A proline sits in a loop on neocarzinostatin, with phenylalanines for company and charged side chains nearby. That mixed surface was the site for the nanobody variants compared here. Nothing was measured in a lab: the structures were predicted, and each effect was judged from the modelled interface.

Target sequence: MVPISIIRNRVAKVAVGSAAVLGLAVGFQTPAVAAAPTATVTPSSGLSDGTVVKVAGAGLQAGTAYDVGQCAWVDTGVLACNPADFSSVTADANGSASTSLTVRRSFEGFLFDGTRWGTVDCTTAACQVGLSDAAGNGPEGVAISFN

Starting nanobody: QVQLVETGGGLVQPGGSLRLSCTASGFLFAFFDMNWVRQAPGKGLEWLSGIEAVEETTYYADSVKGRFTISRDNAKNTLYLQMNSLQPDDTAVYFCAKSTPTRGRRFGDLDGLEYWGQGTQVTVSS

Backbone model:
Amino acid sequence: MVPISIIRNRVAKVAVGSAAVLGLAVGFQTPAVAAAPTATVTPSSGLSDGTVVKVAGAGLQAGTAYDVGQCAWVDTGVLACNPADFSSVTADANGSASTSLTVRRSFEGFLFDGTRWGTVDCTTAACQVGLSDAAGNGPEGVAISFN
Amino acid sequence: QVQLVETGGGLVQPGGSLRLSCTASGFLFAFFDMNWVRQAPGKGLEWLSGIEAVEETTYYADSVKGRFTISRDNAKNTLYLQMNSLQPDDTAVYFCAKSTPTRGRRFGDLDGLEYWGQGTQVTVSS
């Protein structure tokens, strides 16, 4: 039992191809537009500090690890997140993932590089919960609100 | 894709020093606790050291306390292990490993480690 066997992982990419045949004896097949990945957070409103919510993702990249956490937009293009309660989940073969996350009404926020931002108060800041791979890809964050 | 790549191993004489590096990619490195683990020839895995995200509090197994120093550089996504006073029993493959993201900082337990590097060989021999 040696967990040292690291095989290169190739994330299976589902390419939804199209075959377009312009009006001859063969009908056009329009490509199915790949649905954007989605997230849900349950419950997402009326929260108390320390509530455990369910976070679910769909349309994710199968086999990809997603970091799951609570963040707030604190400047244009700047997320400050709560690493103390971050979670991780790997999307299954169907592109689905589910995990739990403890959410906080207030937290010490940090930028993705580990720089301390300061206190984030989710009763006034735009707090959200999301899933993100390391490249920043993932569903749109789900807004959360506290009493 | 989570990747952890260990470097810096090699052959060293008893009493010598080595510094191991582990370059991480595929996750938010600064947000996760990190660990060093080793496997000596014919032996099981041994947890050696851990360092918390954010607070960067360090932890050591008794077998290496005082001789090894764990550190991290979040700007470089790199974990380090400075190994001093190396002895033949330190001969092993050394792995870095990412902790599961759980509150409560579970160090000293291999069950809390979810991703591992390929390892780097350290050989202490005269």

Numbering runs sequentially along each chain, not by an antibody scheme. In the starting model, the nanobody's CDR1 and CDR2 loops met around that proline, the target's P83, while CDR3 reached the target's D85, F86, S87 and T90. Each variant was compared with the parent sequence, meaning the best design up to that point.

## Variant 1: F31D/K98H

F31D/K98H ranked far below the parent sequence. In CDR1, F31 had nestled against the target's C81, P83, F86, F110, L111 and F112, while K98 in CDR3 only grazed target S88. The variant could not be placed reliably, plausibly because aspartate brought a charge into an oily patch.

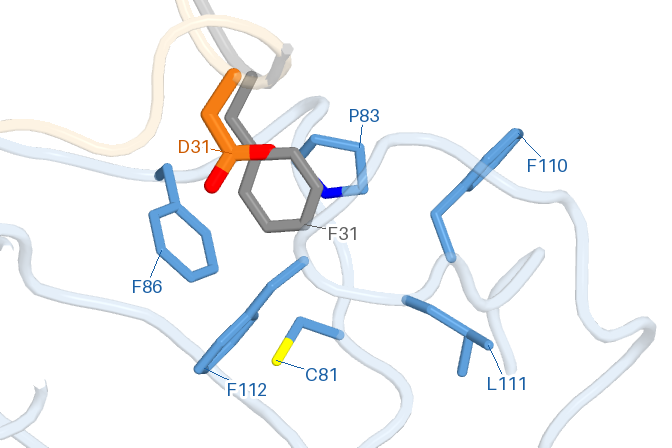
F31D overlaid on the parent's pose near target P83, F86 and F110, with the old side chain gray, the new one orange and target residues blue. Only one of the repeated predictions is pictured each time, with dashes for its possible hydrogen bonds; the text counts only contacts that most of the models share.

## Variant 2: F27N/F31W

The predicted effect of F27N/F31W was strongly negative, and the binding position became uncertain. The nanobody's F27 had only brushed the target's D67 and A134. Tryptophan kept position 31 aromatic but may have been too bulky, though either CDR1 mutation could have contributed.

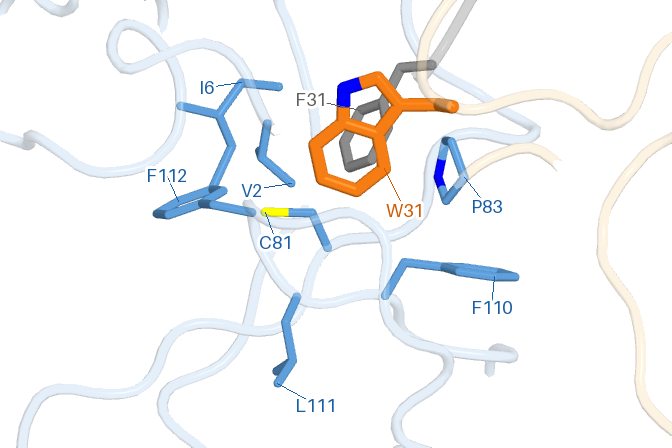
F31W among target residues including P83, F110 and F112.

## Variant 3: F31H/F32I

F31H/F32I also ranked much lower. It replaced neighboring CDR1 rings, F31 on the hydrophobic patch and F32 against the target's D67, and no dependable arrangement emerged. Histidine is smaller and more polar than phenylalanine, which probably suited the patch poorly.

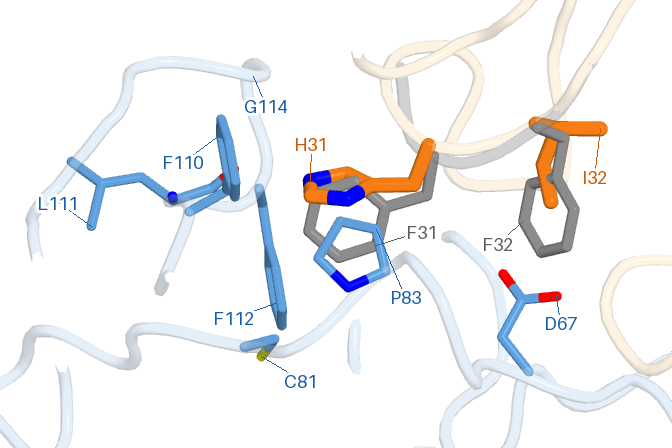
F31H/F32I overlaid on the parent's pose, near target D67, P83 and F112.

## Variant 4: F31M/K98N

With F31M/K98N, the nanobody scored far below the parent sequence and lacked a convincing placement. Methionine is hydrophobic but flexible, so the patch may have needed a flat, rigid ring. Losing the nanobody's K98 near target S88 could also have mattered.

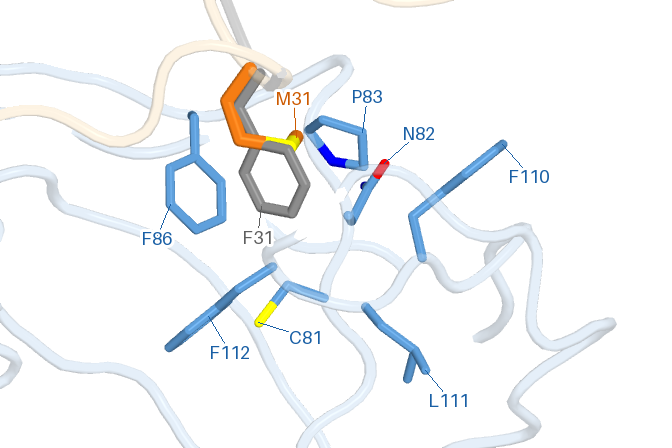
F31M superimposed on the parent's pose beside target P83, F86 and F110.

## Variant 5: G26F/L28W/F31I

G26F/L28W/F31I ranked far worse. The nanobody's L28 had rested on target D67 and F112, with a backbone hydrogen bond to D67, while its G26 skimmed target A134. Adding large rings there while removing one at 31 may have disrupted CDR1, but the model was too uncertain to show how.

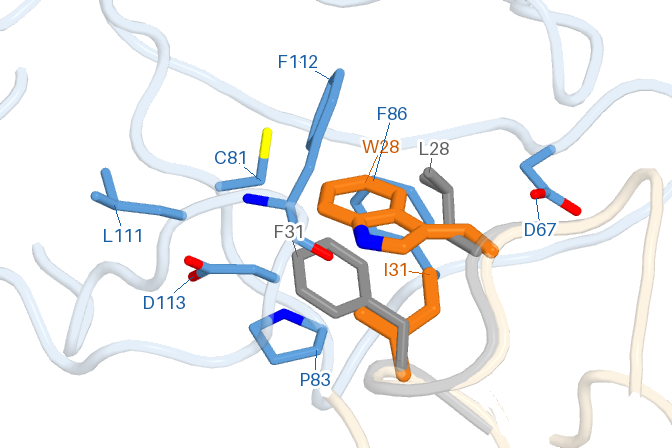
F31I and L28W laid onto the parent's pose, with target D67, P83 and F112.

## Variant 6: L28I/A53K

L28I/A53K scored above the starting design and became the parent sequence. In CDR1, I28 kept leucine's contacts with the target's D67 and F112. In CDR2, where A53 had made no lasting contact, K53 lay against target P83 and hydrogen-bonded to its backbone.

Lysine suits that job, with a hydrocarbon stem for packing and an amine for donating hydrogen bonds. The new contacts offered a likely explanation, although the two mutations were not tested separately.

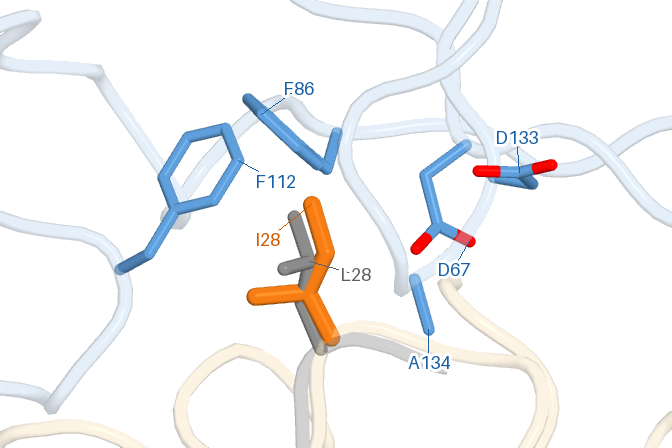
L28I beside the target's D67, F86 and F112.

## Variant 7: I28L/K53S

I28L/K53S ranked lower than the new parent sequence. Leucine preserved the contacts at 28, but the short serine at 53 made no steady contact with target P83, a plausible cost. Over in CDR3, P101 also lost its packing against target S88.

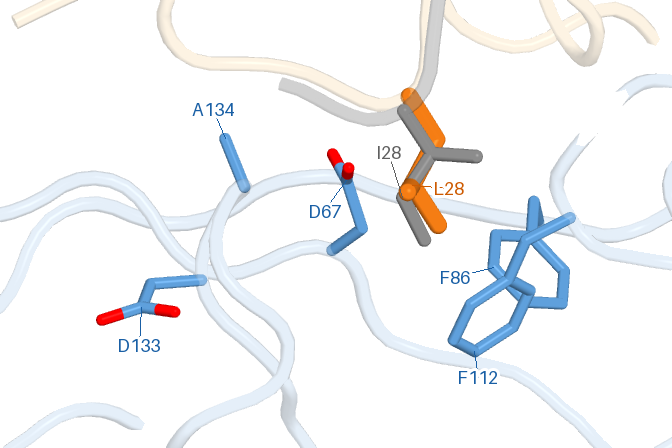
I28L with target D67, F86 and F112.

## Variant 8: I28L/R103K

For I28L/R103K, the predicted effect was negative. In the parent, CDR3's R103 formed a salt bridge with target D85 and a hydrogen bond to the backbone of target A84, close to the target's like-charged R104. Lysine kept the bridge and the awkward neighbor but lost the hydrogen bond. The nanobody's L28 added packing on target F86, so extra contact did not guarantee a better rank.

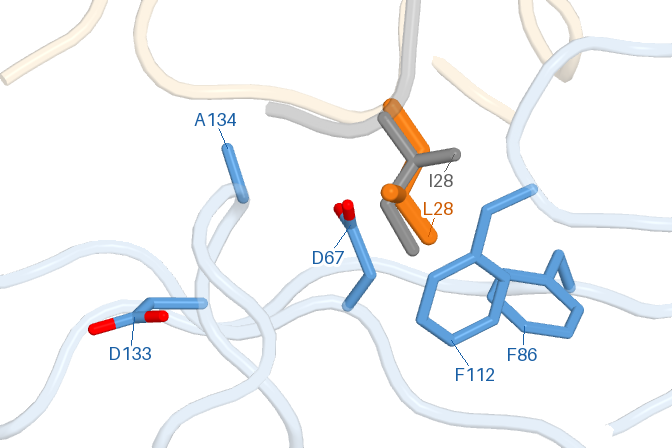
I28L near target D67, F86, F112 and A134.

## Variant 9: I28L/E114D

I28L/E114D scored below the parent sequence. The nanobody's L28 retained the backbone hydrogen bond to target D67 and the contact with target F112, but no longer packed against D67. Neither acid at CDR3 position 114 engaged the target steadily. That hinted at a preference for isoleucine at 28, although an indirect effect of E114D remained possible.

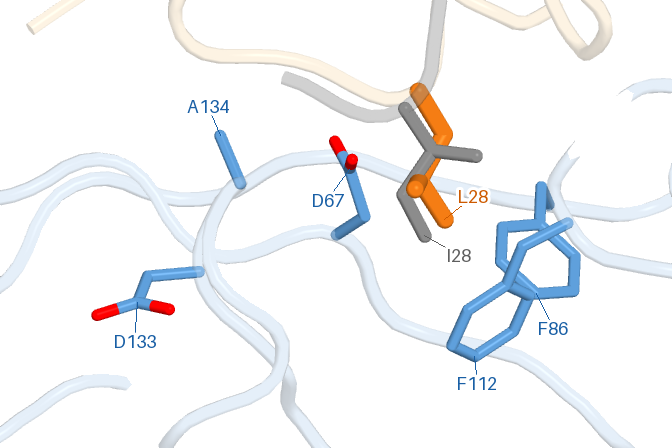
I28L and the surrounding target residues, including D67 and F112.

## Variant 10: V54E/R103W

V54E/R103W ranked far worse, with no trustworthy position on the target. In CDR2, V54 had leaned on the target's P83 and F110, nonpolar company for a glutamate. Tryptophan at 103, meanwhile, could not replace arginine's salt bridge to target D85. Either mismatch might have driven the drop.

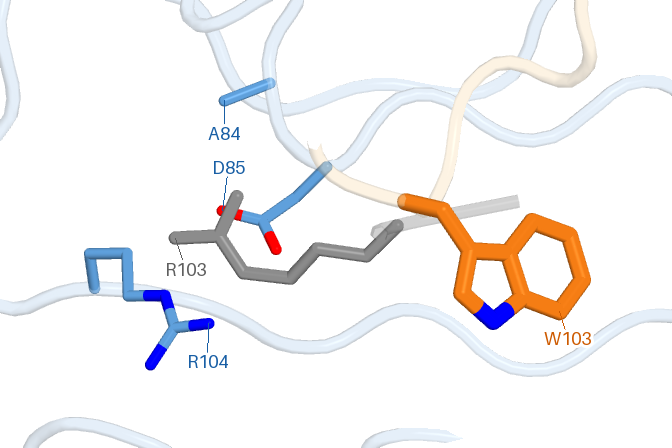
R103W with the target's A84, D85 and R104.

## Variant 11: G26H/F31Y

G26H/F31Y had a large negative predicted effect and left the complex poorly defined. Tyrosine adds only a hydroxyl to the nanobody's F31, but that group may have lacked room or a polar partner. Replacing the flexible CDR1 glycine near target A134 was another possible cause.

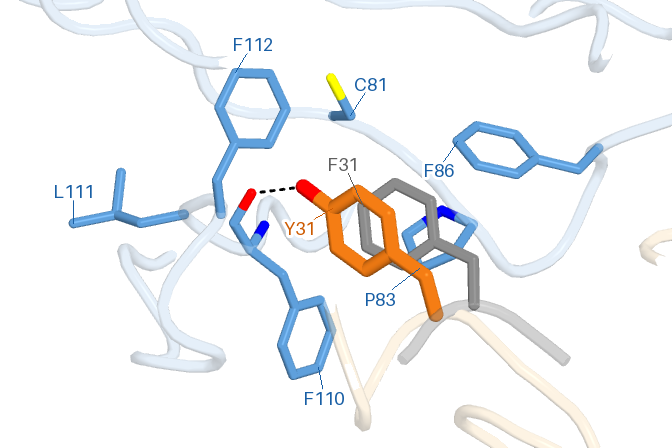
F31Y amid target P83, F86, F110 and F112.

## Variant 12: E55G/T102S/R103K

E55G/T102S/R103K ranked higher, and all three mutations were carried forward. Glycine removed the salt bridge between CDR2's E55 and target R116. In CDR3, K103 held none of arginine's contacts with target A84 and D85, P101 left target S88, and position 102 stayed unengaged.

These losses did not explain the gain. Less repulsion from the target's R104 was one possibility.

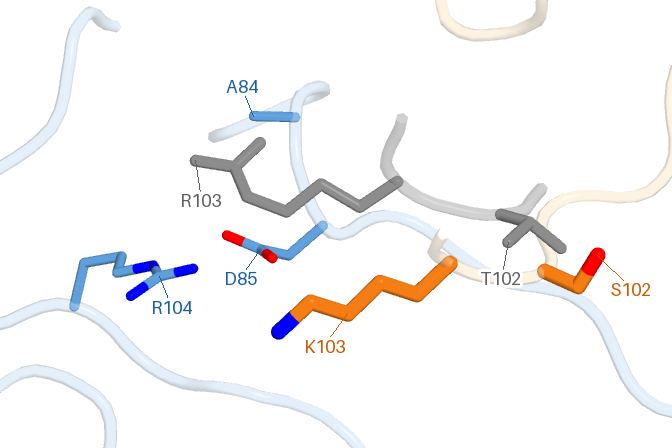
R103K and T102S near target A84, D85 and R104.

## Variant 13: I28L/K53I

I28L/K53I scored far below the updated parent sequence, and its placement was unreliable. An isoleucine side chain at 53 cannot donate lysine's hydrogen bond to the backbone of target P83. That loss may have combined with the change of shape at 28, beside target D67 and F112.

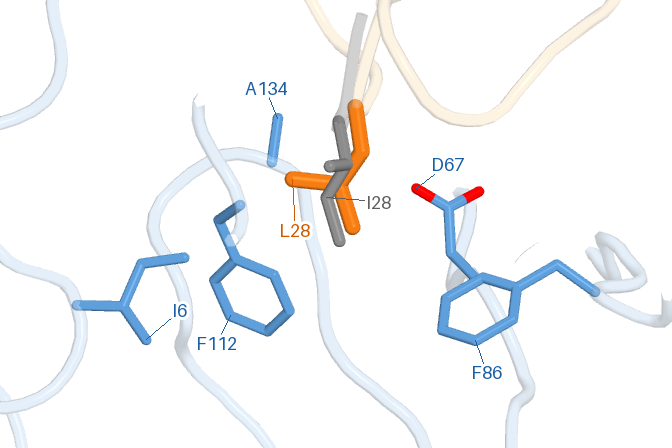
I28L shown with target residues including D67, F86 and F112.

## Variant 14: F31S/K98G

The predicted effect of F31S/K98G was sharply negative, with no well-supported binding position. Small, polar serine probably left bare the hydrophobic target surface that the nanobody's F31 had covered. Glycine at 98 may also have loosened the base of CDR3.

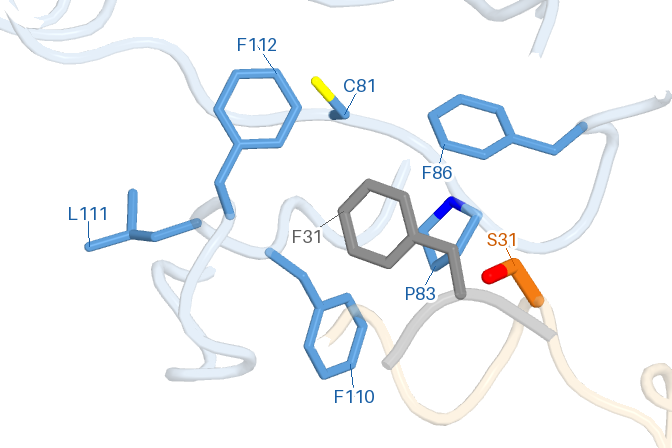
F31S with target C81, P83, F86 and F110.

## Variant 15: G55E/E56G

G55E/E56G ranked better and took over as the parent sequence. Swapping these CDR2 neighbors restored the salt bridge from E55 to target R116, while position 56 had no stable contact before or after. The nanobody's F32 also gained packing on target F86. The loop seemed to benefit from carrying its acid where a positive partner was within reach, though glycine's flexibility may have helped.

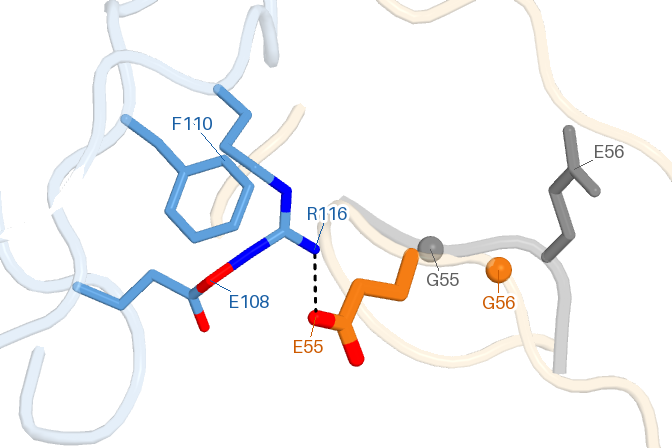
G55E/E56G near target E108, F110 and R116, with the old binder laid onto the new pose.

## Variant 16: I28L/K53S

On this parent sequence, I28L/K53S ranked far lower. The nanobody's L28 matched isoleucine's contacts, whereas S53 only grazed target P83 and lacked the hydrogen bond to its backbone. As in variant 7, the visible loss pointed to position 53 without clearing leucine.

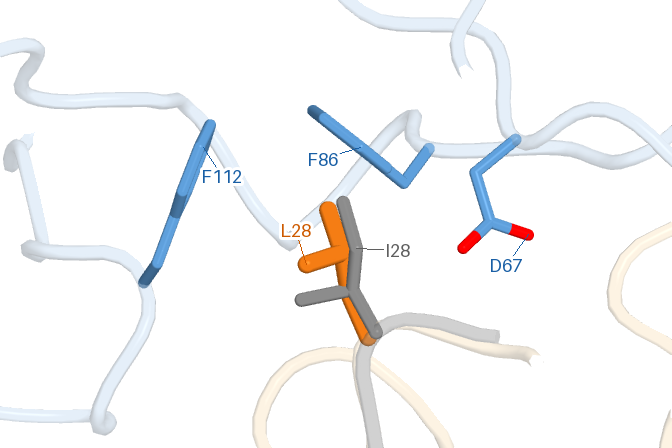
I28L alongside target D67, F86 and F112.

## Variant 17: E55V/Y115H

E55V/Y115H scored below the parent sequence. Valine gave up the salt bridge to target R116, and the shorter histidine in CDR3 lost tyrosine's hydrogen bond to target T90. The nanobody's F32 also came away from target F86. Any of these losses could have contributed.

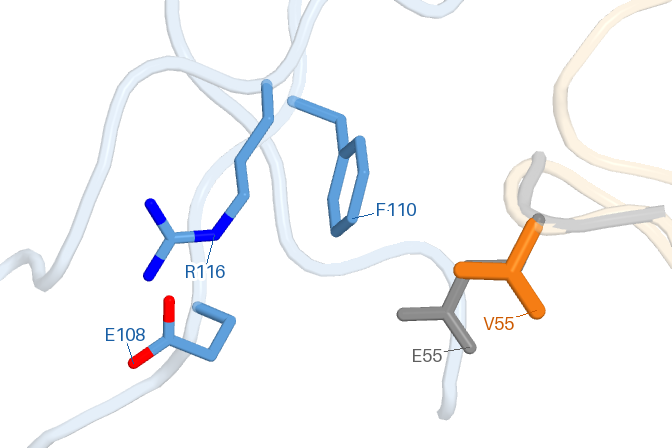
E55V beside the target's E108, F110 and R116.

## What the predictions favored

The best design was variant 15, which differed from the start by L28I/A53K/E56G/T102S/R103K. It ranked far above the starting nanobody, and its interface was predicted with confidence.

Final sequence: QVQLVETGGGLVQPGGSLRLSCTASGFIFAFFDMNWVRQAPGKGLEWLSGIEKVEGTTYYADSVKGRFTISRDNAKNTLYLQMNSLQPDDTAVYFCAKSTPSKGRRFGDLDGLEYWGQGTQVTVSS

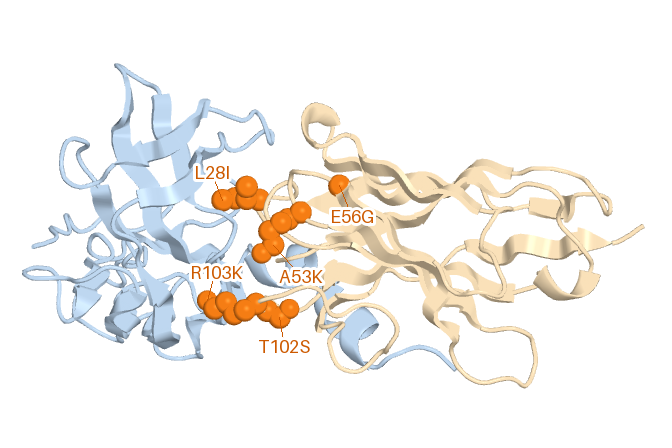
The final complex, with the target pale blue, the binder pale orange and side chains that differ from the start as orange spheres.

The predictions favored a hydrophobic center built on the nanobody's F31, set against the target's P83 and nearby phenylalanines. Around it, I28 and F32 covered target D67 and adjacent rings, and the small, nonpolar V54 met target P83 and F110. Every return to leucine at 28 ranked worse, though always alongside another mutation.

Beyond that center, the favored design matched polar side chains to specific partners: K53 to the backbone of target P83, E55 to target R116, and Y115 to target T90. Its K103 formed a salt bridge with target D85, although variant 12 had improved without that contact, and its framework Q1 hydrogen-bonded to the backbone of target G63.

The predictions argued against serine or isoleucine at 53, and against combining an acid at 54 with tryptophan at 103. Above all, they favored leaving the nanobody's F31 alone. It was never mutated by itself, but every variant that replaced it, even with another aromatic residue, ranked far worse.